A tyrosine in a surface loop of NrdI, the class Ib ribonucleoside-diphosphate reductase assembly flavoprotein from Enterococcus, lay at the heart of the site addressed by this 70-residue minibinder. All complexes were modelled, so structures and binding outcomes alike are predictions rather than measurements.

Target sequence: MNILYITISGNTRSFVTRMQAFAAEKHTENPKFPIIQLKEIHDNSLNEVETEPFFVVVPTYLEGGNGVDNGDQEILTEALREYIAFSDNASYCLGIIGSGNKNFGHQYCLTAKQYAEQFQVPFLADFELRGNQGEIQSIYENLVQRWEQHTNK

Starting binder: GKRRLPRKLYKQVLRETLIEVDRLAFEEGVKITPQVIRDAAVAVYRQHGINPDKIVQFESVPRITDRQYL

Backbone model:
């Protein structure tokens, strides 16, 4: 399973690398459980054509507030959105995983929800900050189920 | 009067502040408060030779950062 992600302070990289290690452990126990391949996107990444299915992991950073309400406008993560929008890449996206802080109500994982709407793919899962072991396990299981649904069409 | 940083420099300052707050939270076990975030942002501005009191966007740096930790 392929995962594209962007990381700003390292939280997203921590989550995806720990989930990759969990996937490798599961695969060693039973080869039916897929491994994870990671691709980190940065502001300096060239946009490339994807030809295989992938999932997206994106953290939430928002700006554009009016002093009364917080703003909903994506900041810092635009390189990932642009990468997904490049060529036909979005047609290979199976879904979006988001991270955020649940204290922000409707803004929790809002960037991931905005990506899901823009690219017409499911918002599959969420975690807070770096994610805990339970989130790693449950999100891996969700990705495997989605991946099996796609490959068993 | 106050000025605006160029968009690239502003995003760089945001990123560096987030990296520092994350280091404090996860590597040093510091409880993240609004004051901790503000102090980190001031330090990043000073590392760039910039007085944050002169920058319109400075108020946004702590606010954007706190969404992840507070």

That tyrosine, target Tyr61, met Leu18 from the binder's first helix and Ile64 and Gln68 from its third. The first helix stretched from target Glu63 and Ile75 past Ser9 to Leu129 and Arg130, while the binder's C-terminal end lay by target Asn101, Asn103 and Phe104. Each variant was compared with the template, the best design up to that point, which was initially the starting binder.

## Variant 1: the terminal residue

Leu70→Tyr was predicted to weaken binding. The binder's last residue kept its backbone hydrogen bond to target Asn103, and binder Gln68 gained contact with target Leu129. These contacts did not explain the decline, and leucine stayed.

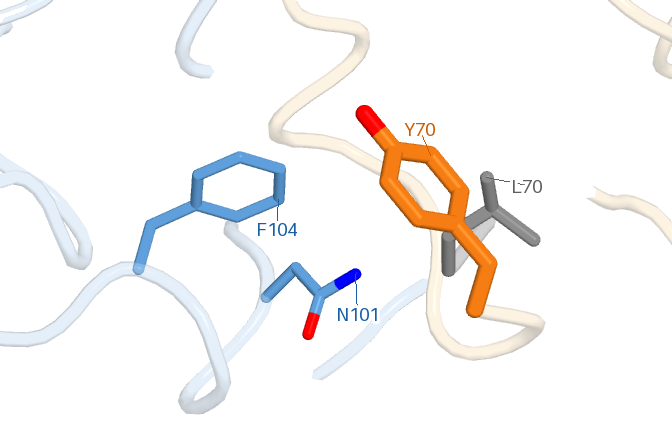
Leu70→Tyr near target Asn101 and Phe104, with the old side chain gray, the new one orange and target residues blue. Dashes in these pictures mark polar contacts in a single prediction; some don't hold up in repeat predictions, and the text doesn't count them.

## Variant 2: lysine in the third helix

The calculation disfavored Arg67→Lys. Arginine had rested against target Asn70 and Phe104, hydrogen-bonded to Gln107 and made a backbone hydrogen bond to Asn101. Lysine retained only the Phe104 contact. Positive charge alone was apparently insufficient without arginine's reach and flat, hydrogen-bonding guanidinium group, and the template was kept.

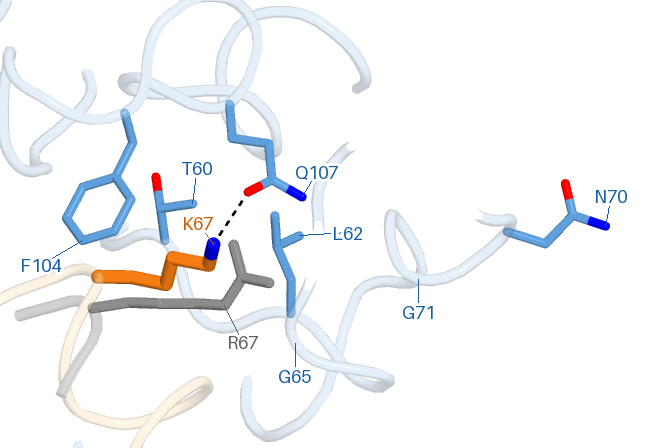
Arg67→Lys among target residues including Asn70, Phe104 and Gln107.

## Variant 3: proline at position 68

With Gln68→Pro, the modelled interaction got weaker. Glutamine had lain against target Tyr61 and hydrogen-bonded to the Thr60 backbone, whereas proline only grazed target Leu129. The binder settled differently, its Phe26 leaving target Leu129 and its Arg67 leaving Phe104 and Gln107. Proline's constrained backbone probably disturbed the whole segment, and the change was dropped.

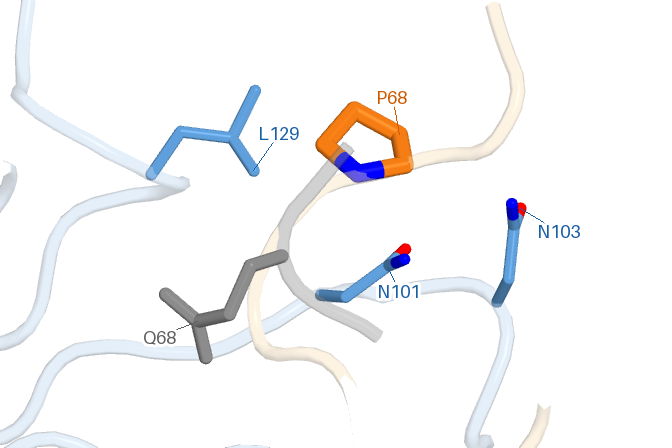
Gln68→Pro near target Asn101, Asn103 and Leu129, with the old binder laid onto the new pose.

## Variant 4: a charge at position 69

Tyr69→Lys was predicted to diminish binding. The ring had covered target Leu129, which lysine scarcely reached. Binder Asp66 gained a backbone hydrogen bond to target Asn101, but binder Phe26, Gln68 and Leu70 lost their links to target Leu129, Thr60 and Asn103, respectively. Tyrosine, which was retained, seemed to steady its neighbours while shielding a nonpolar patch.

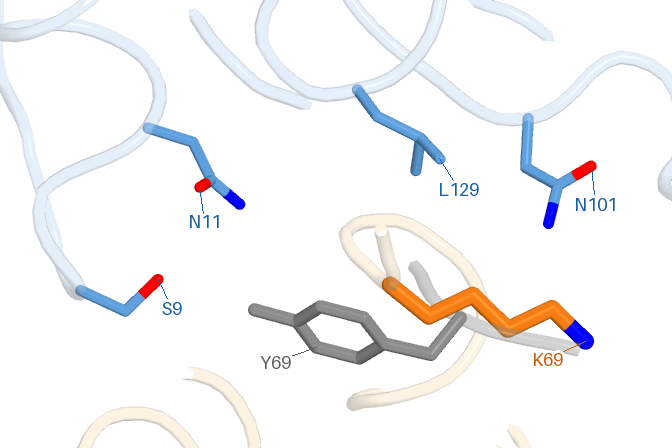
Tyr69→Lys beside target Asn101 and Leu129.

## Variant 5: early in the first helix

Arg7→Trp/Tyr10→Arg was strongly disfavored by the calculation. Binder Arg7 gave up its salt bridge with target Glu63, and tryptophan lay against target Ile75. The new Arg10 took over the bridge, where tyrosine had only brushed those residues. Relocating the ion pair evidently did not suffice, although neither change could be blamed alone. Both were discarded.

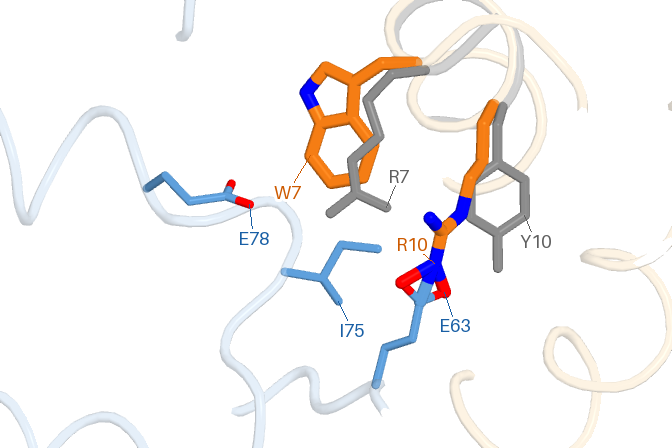
Arg7→Trp/Tyr10→Arg with target Glu63, Ile75 and Glu78.

## Variant 6: proline at position 67

The modelled interaction weakened with Arg67→Pro. The backbone hydrogen bond to target Asn101 survived, but the contacts with Asn70, Phe104 and Gln107 vanished. Binder Gln68 also let go of target Thr60 and Tyr61, and binder Leu70 of target Asn103. Backbone distortion may have compounded the loss of the long side chain, so arginine remained.

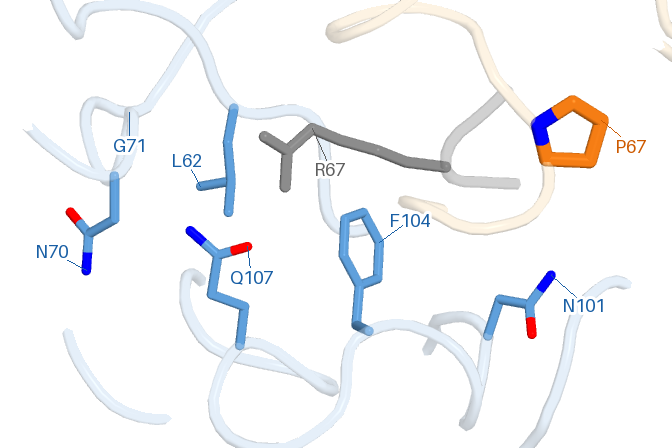
Arg67→Pro near target Asn70, Asn101, Phe104 and Gln107.

## Variant 7: a terminal isomer

Leu70→Ile was predicted to diminish binding. The backbone hydrogen bond to target Asn103 gave way to glancing contacts, while binder Ile19 and Phe26 parted from target Ser9 and Leu129. Branching next to the backbone may have hindered the terminus. Since tyrosine had kept that bond and also fallen short, leucine's shape probably mattered too, and it was kept.

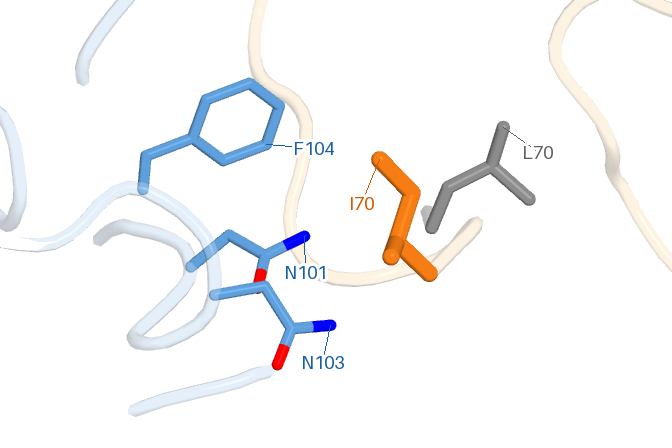
Leu70→Ile beside target Asn101, Asn103 and Phe104.

## Variant 8: an amide at position 22

Asp22→Asn was predicted to strengthen binding. This first-helix aspartate had touched target Ser9, hydrogen-bonded to Asn11 and formed a salt bridge with Arg130. Asparagine gave up the bridge, kept the rest and added a hydrogen bond to the Ser9 backbone. An amide can donate such bonds and is cheaper to shield from water than a carboxylate, which may explain the gain. This variant became the template.

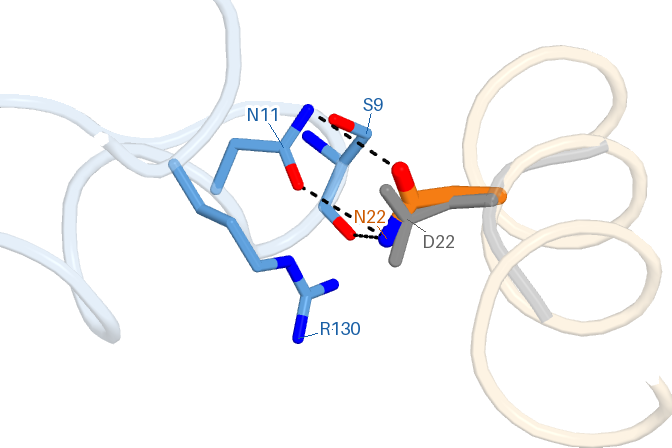
Asp22→Asn with target Ser9, Asn11 and Arg130.

## Variant 9: an acid at position 26

With Phe26→Asp, the modelled interaction became much weaker. The ring's packing against target Leu129 and Arg130 was exchanged for a salt bridge with Arg130. Binder Asn22 switched a hydrogen bond from target Asn11 to Arg130, and binder Tyr10 gained contact with target Ile75. An ion pair seemed a poor substitute for nonpolar cover here, and phenylalanine stayed.

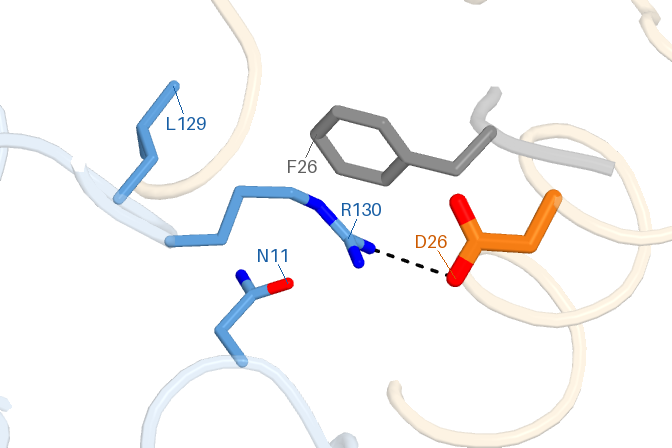
Phe26→Asp near target Asn11, Leu129 and Arg130.

## Variant 10: more bulk at position 25

The calculation favored Ala25→Leu. Alanine in the first helix had made no lasting contact with the target, and leucine just skimmed Leu129. Binder Leu14 regained contact with target Ile75, and binder Leu70 added a backbone hydrogen bond to target Asn101. With so little direct contact, the benefit may have come from better seating of the binder. Leu25 entered the template.

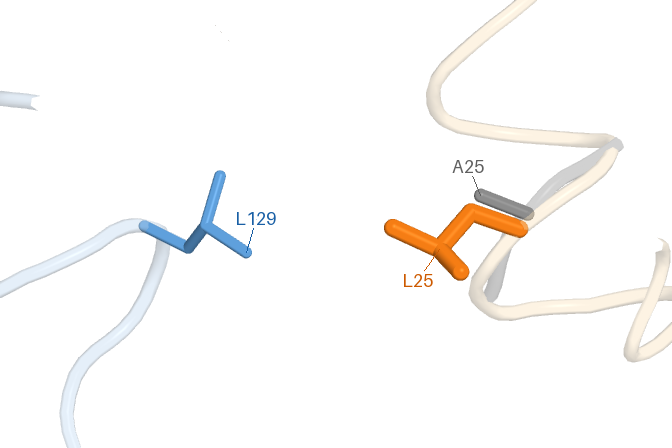
Ala25→Leu beside target Leu129.

## Variant 11: removing a hydroxyl

Tyr10→Phe left predicted binding essentially unchanged. Either ring lightly brushed target Glu63 and Ile75, suggesting that the hydroxyl contributed little. The template kept tyrosine.

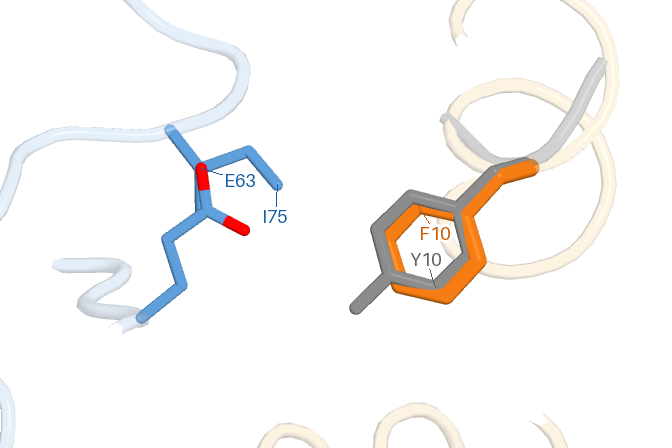
Tyr10→Phe near target Glu63 and Ile75.

## Variant 12: positions 11 and 67

Lys11→Gly/Arg67→Asn was predicted to weaken binding greatly. Binder Lys11 had laid its hydrocarbon stem over target Ile75 and Leu76 and paired its charge with Glu78. Glycine barely reached Leu76, which binder Arg15 now contacted. Asn67 kept target Asn101 and Phe104 but lost Gln107 and Leu62, which arginine touched in this template. Both losses plausibly contributed, and the pair was rejected.

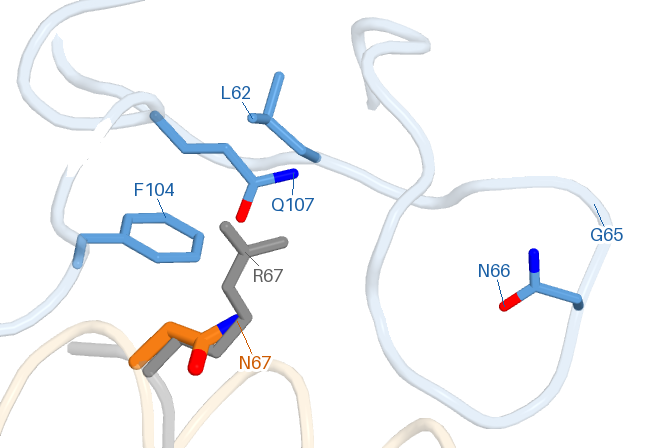
The Arg67→Asn change among target residues including Leu62, Phe104 and Gln107.

## Variant 13: basic residues in the third helix

Pro62→Lys/Asp66→Arg was predicted to boost binding. Neither new side chain held a consistent target contact, although Asp66 had grazed target Phe104. Binder Gln68 gained a backbone hydrogen bond to target Asn101, and target Ile75 exchanged binder Leu14 for Tyr10. A steadier helix or more suitable overall charge might have been responsible, but the changes were not tested separately. Both were carried forward.

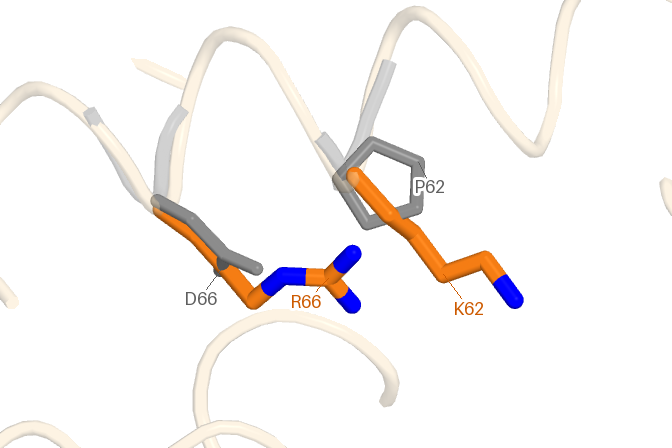
Pro62→Lys/Asp66→Arg, with no target residue close enough to be drawn.

## Variant 14: positions 26 and 67

The calculation strongly disfavored Phe26→Met/Arg67→Leu. Methionine preserved the packing against target Leu129 and Arg130. Leucine kept target Asn101 and Phe104 but lost Asn70 and Gln107, while binder Leu14 and Ile64 picked up target Ile75 and Leu62. The losses resembled those of earlier Arg67 replacements, though methionine could have shared the cost. The template stood.

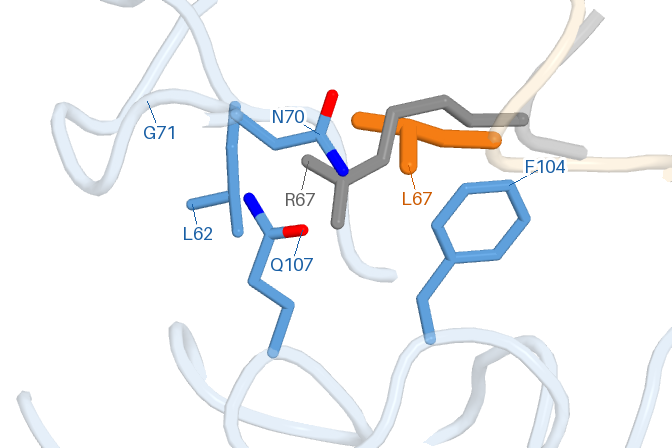
The Arg67→Leu change near target Asn70, Phe104 and Gln107.

## Variant 15: two alanines

Asn22→Ala/Arg67→Ala was predicted to diminish binding sharply. The complex could not be modelled reliably, so its new contacts were unknown. Alanine lacked the groups with which binder Asn22 had bonded to target Ser9 and Asn11, and binder Arg67 to target Gln107. Removing both may have left too little to orient the binder, and neither change was kept.

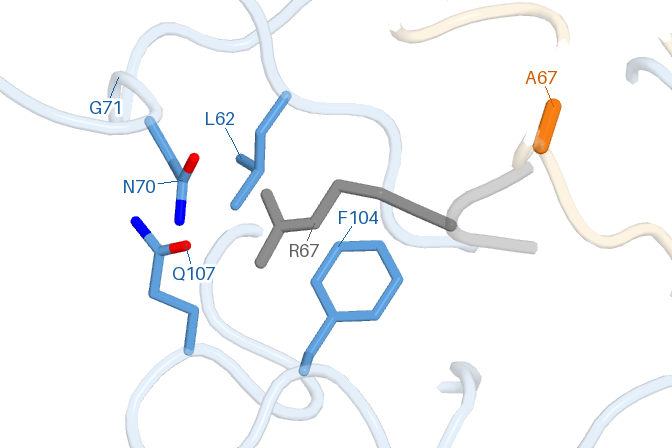
The Arg67→Ala change, laid onto the template's pose, near target Asn70, Phe104 and Gln107.

## Variant 16: positions 50 and 68

Ile50→Val/Gln68→Asn made no appreciable difference to the modelled interaction. Binder loop position 50 stayed clear of the target. Asn68 lost the hydrogen bond to the target Thr60 backbone, kept Tyr61 and Asn101, and gained Phe104, while binder Leu14 recovered target Ile75. The template was unchanged.

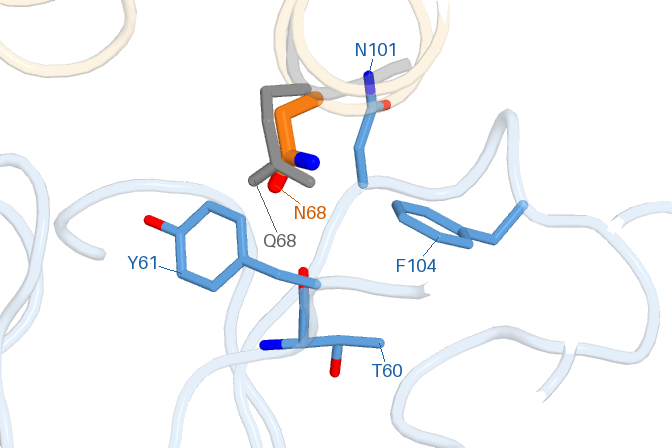
The Gln68→Asn change with target Thr60, Tyr61, Asn101 and Phe104.

## Variant 17: asparagine alone

Gln68→Asn by itself was also neutral in the calculation. The shorter amide again traded target Thr60 for Phe104 while holding Tyr61 and Asn101. The Thr60 bond therefore appeared replaceable, and the earlier valine of little consequence. Glutamine was retained.

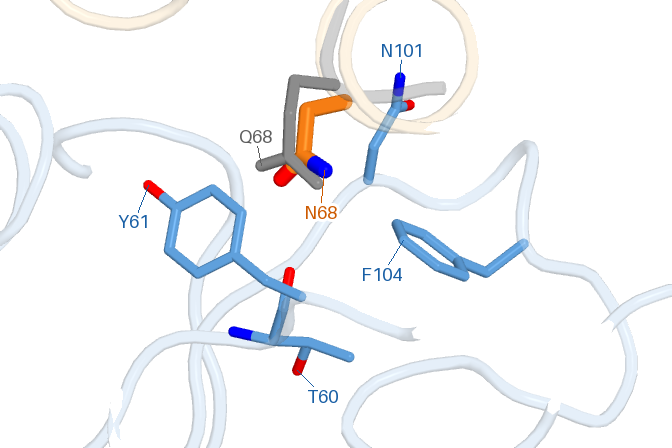
Gln68→Asn beside target Thr60, Tyr61, Asn101 and Phe104.

## What the target asked of a binder

The best design was variant 13, carrying Asp22→Asn/Ala25→Leu/Pro62→Lys/Asp66→Arg. It had a confidently modelled interface and was predicted to bind far better than the starting binder.

Final binder: GKRRLPRKLYKQVLRETLIEVNRLLFEEGVKITPQVIRDAAVAVYRQHGINPDKIVQFESVKRITRRQYL

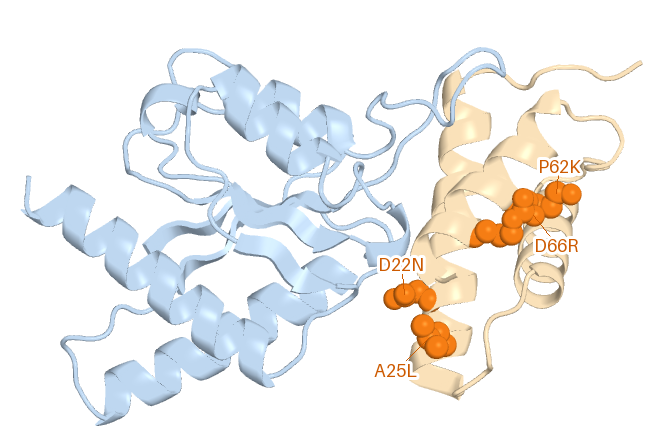
The whole final complex, with the target pale blue, the binder pale orange and side chains that differ from the start as orange spheres.

In the binder's first helix, the predictions favored a neutral amide at position 22 for target Ser9 and Asn11, and nonpolar bulk at 25 and 26 by target Leu129. Binder Arg7, Lys11 and Arg15 paired with target Glu63, Glu78 and Asp43, while the ring at 10, Leu14 and Leu18 covered target Ile75, Leu76 and Tyr61. None of these charges or leucines was tested alone.

At the binder's other end, the predictions favored arginine at 67 for target Phe104 and Gln107, either amide at 68 against Tyr61, tyrosine at 69 over Leu129 and leucine at 70 beside Asn103. Basic residues at binder positions 62 and 66 were favored as a pair. The calculations argued against proline at 67 or 68, any tested replacement of Arg67 or Leu70, and charged side chains in place of the rings that covered target Leu129.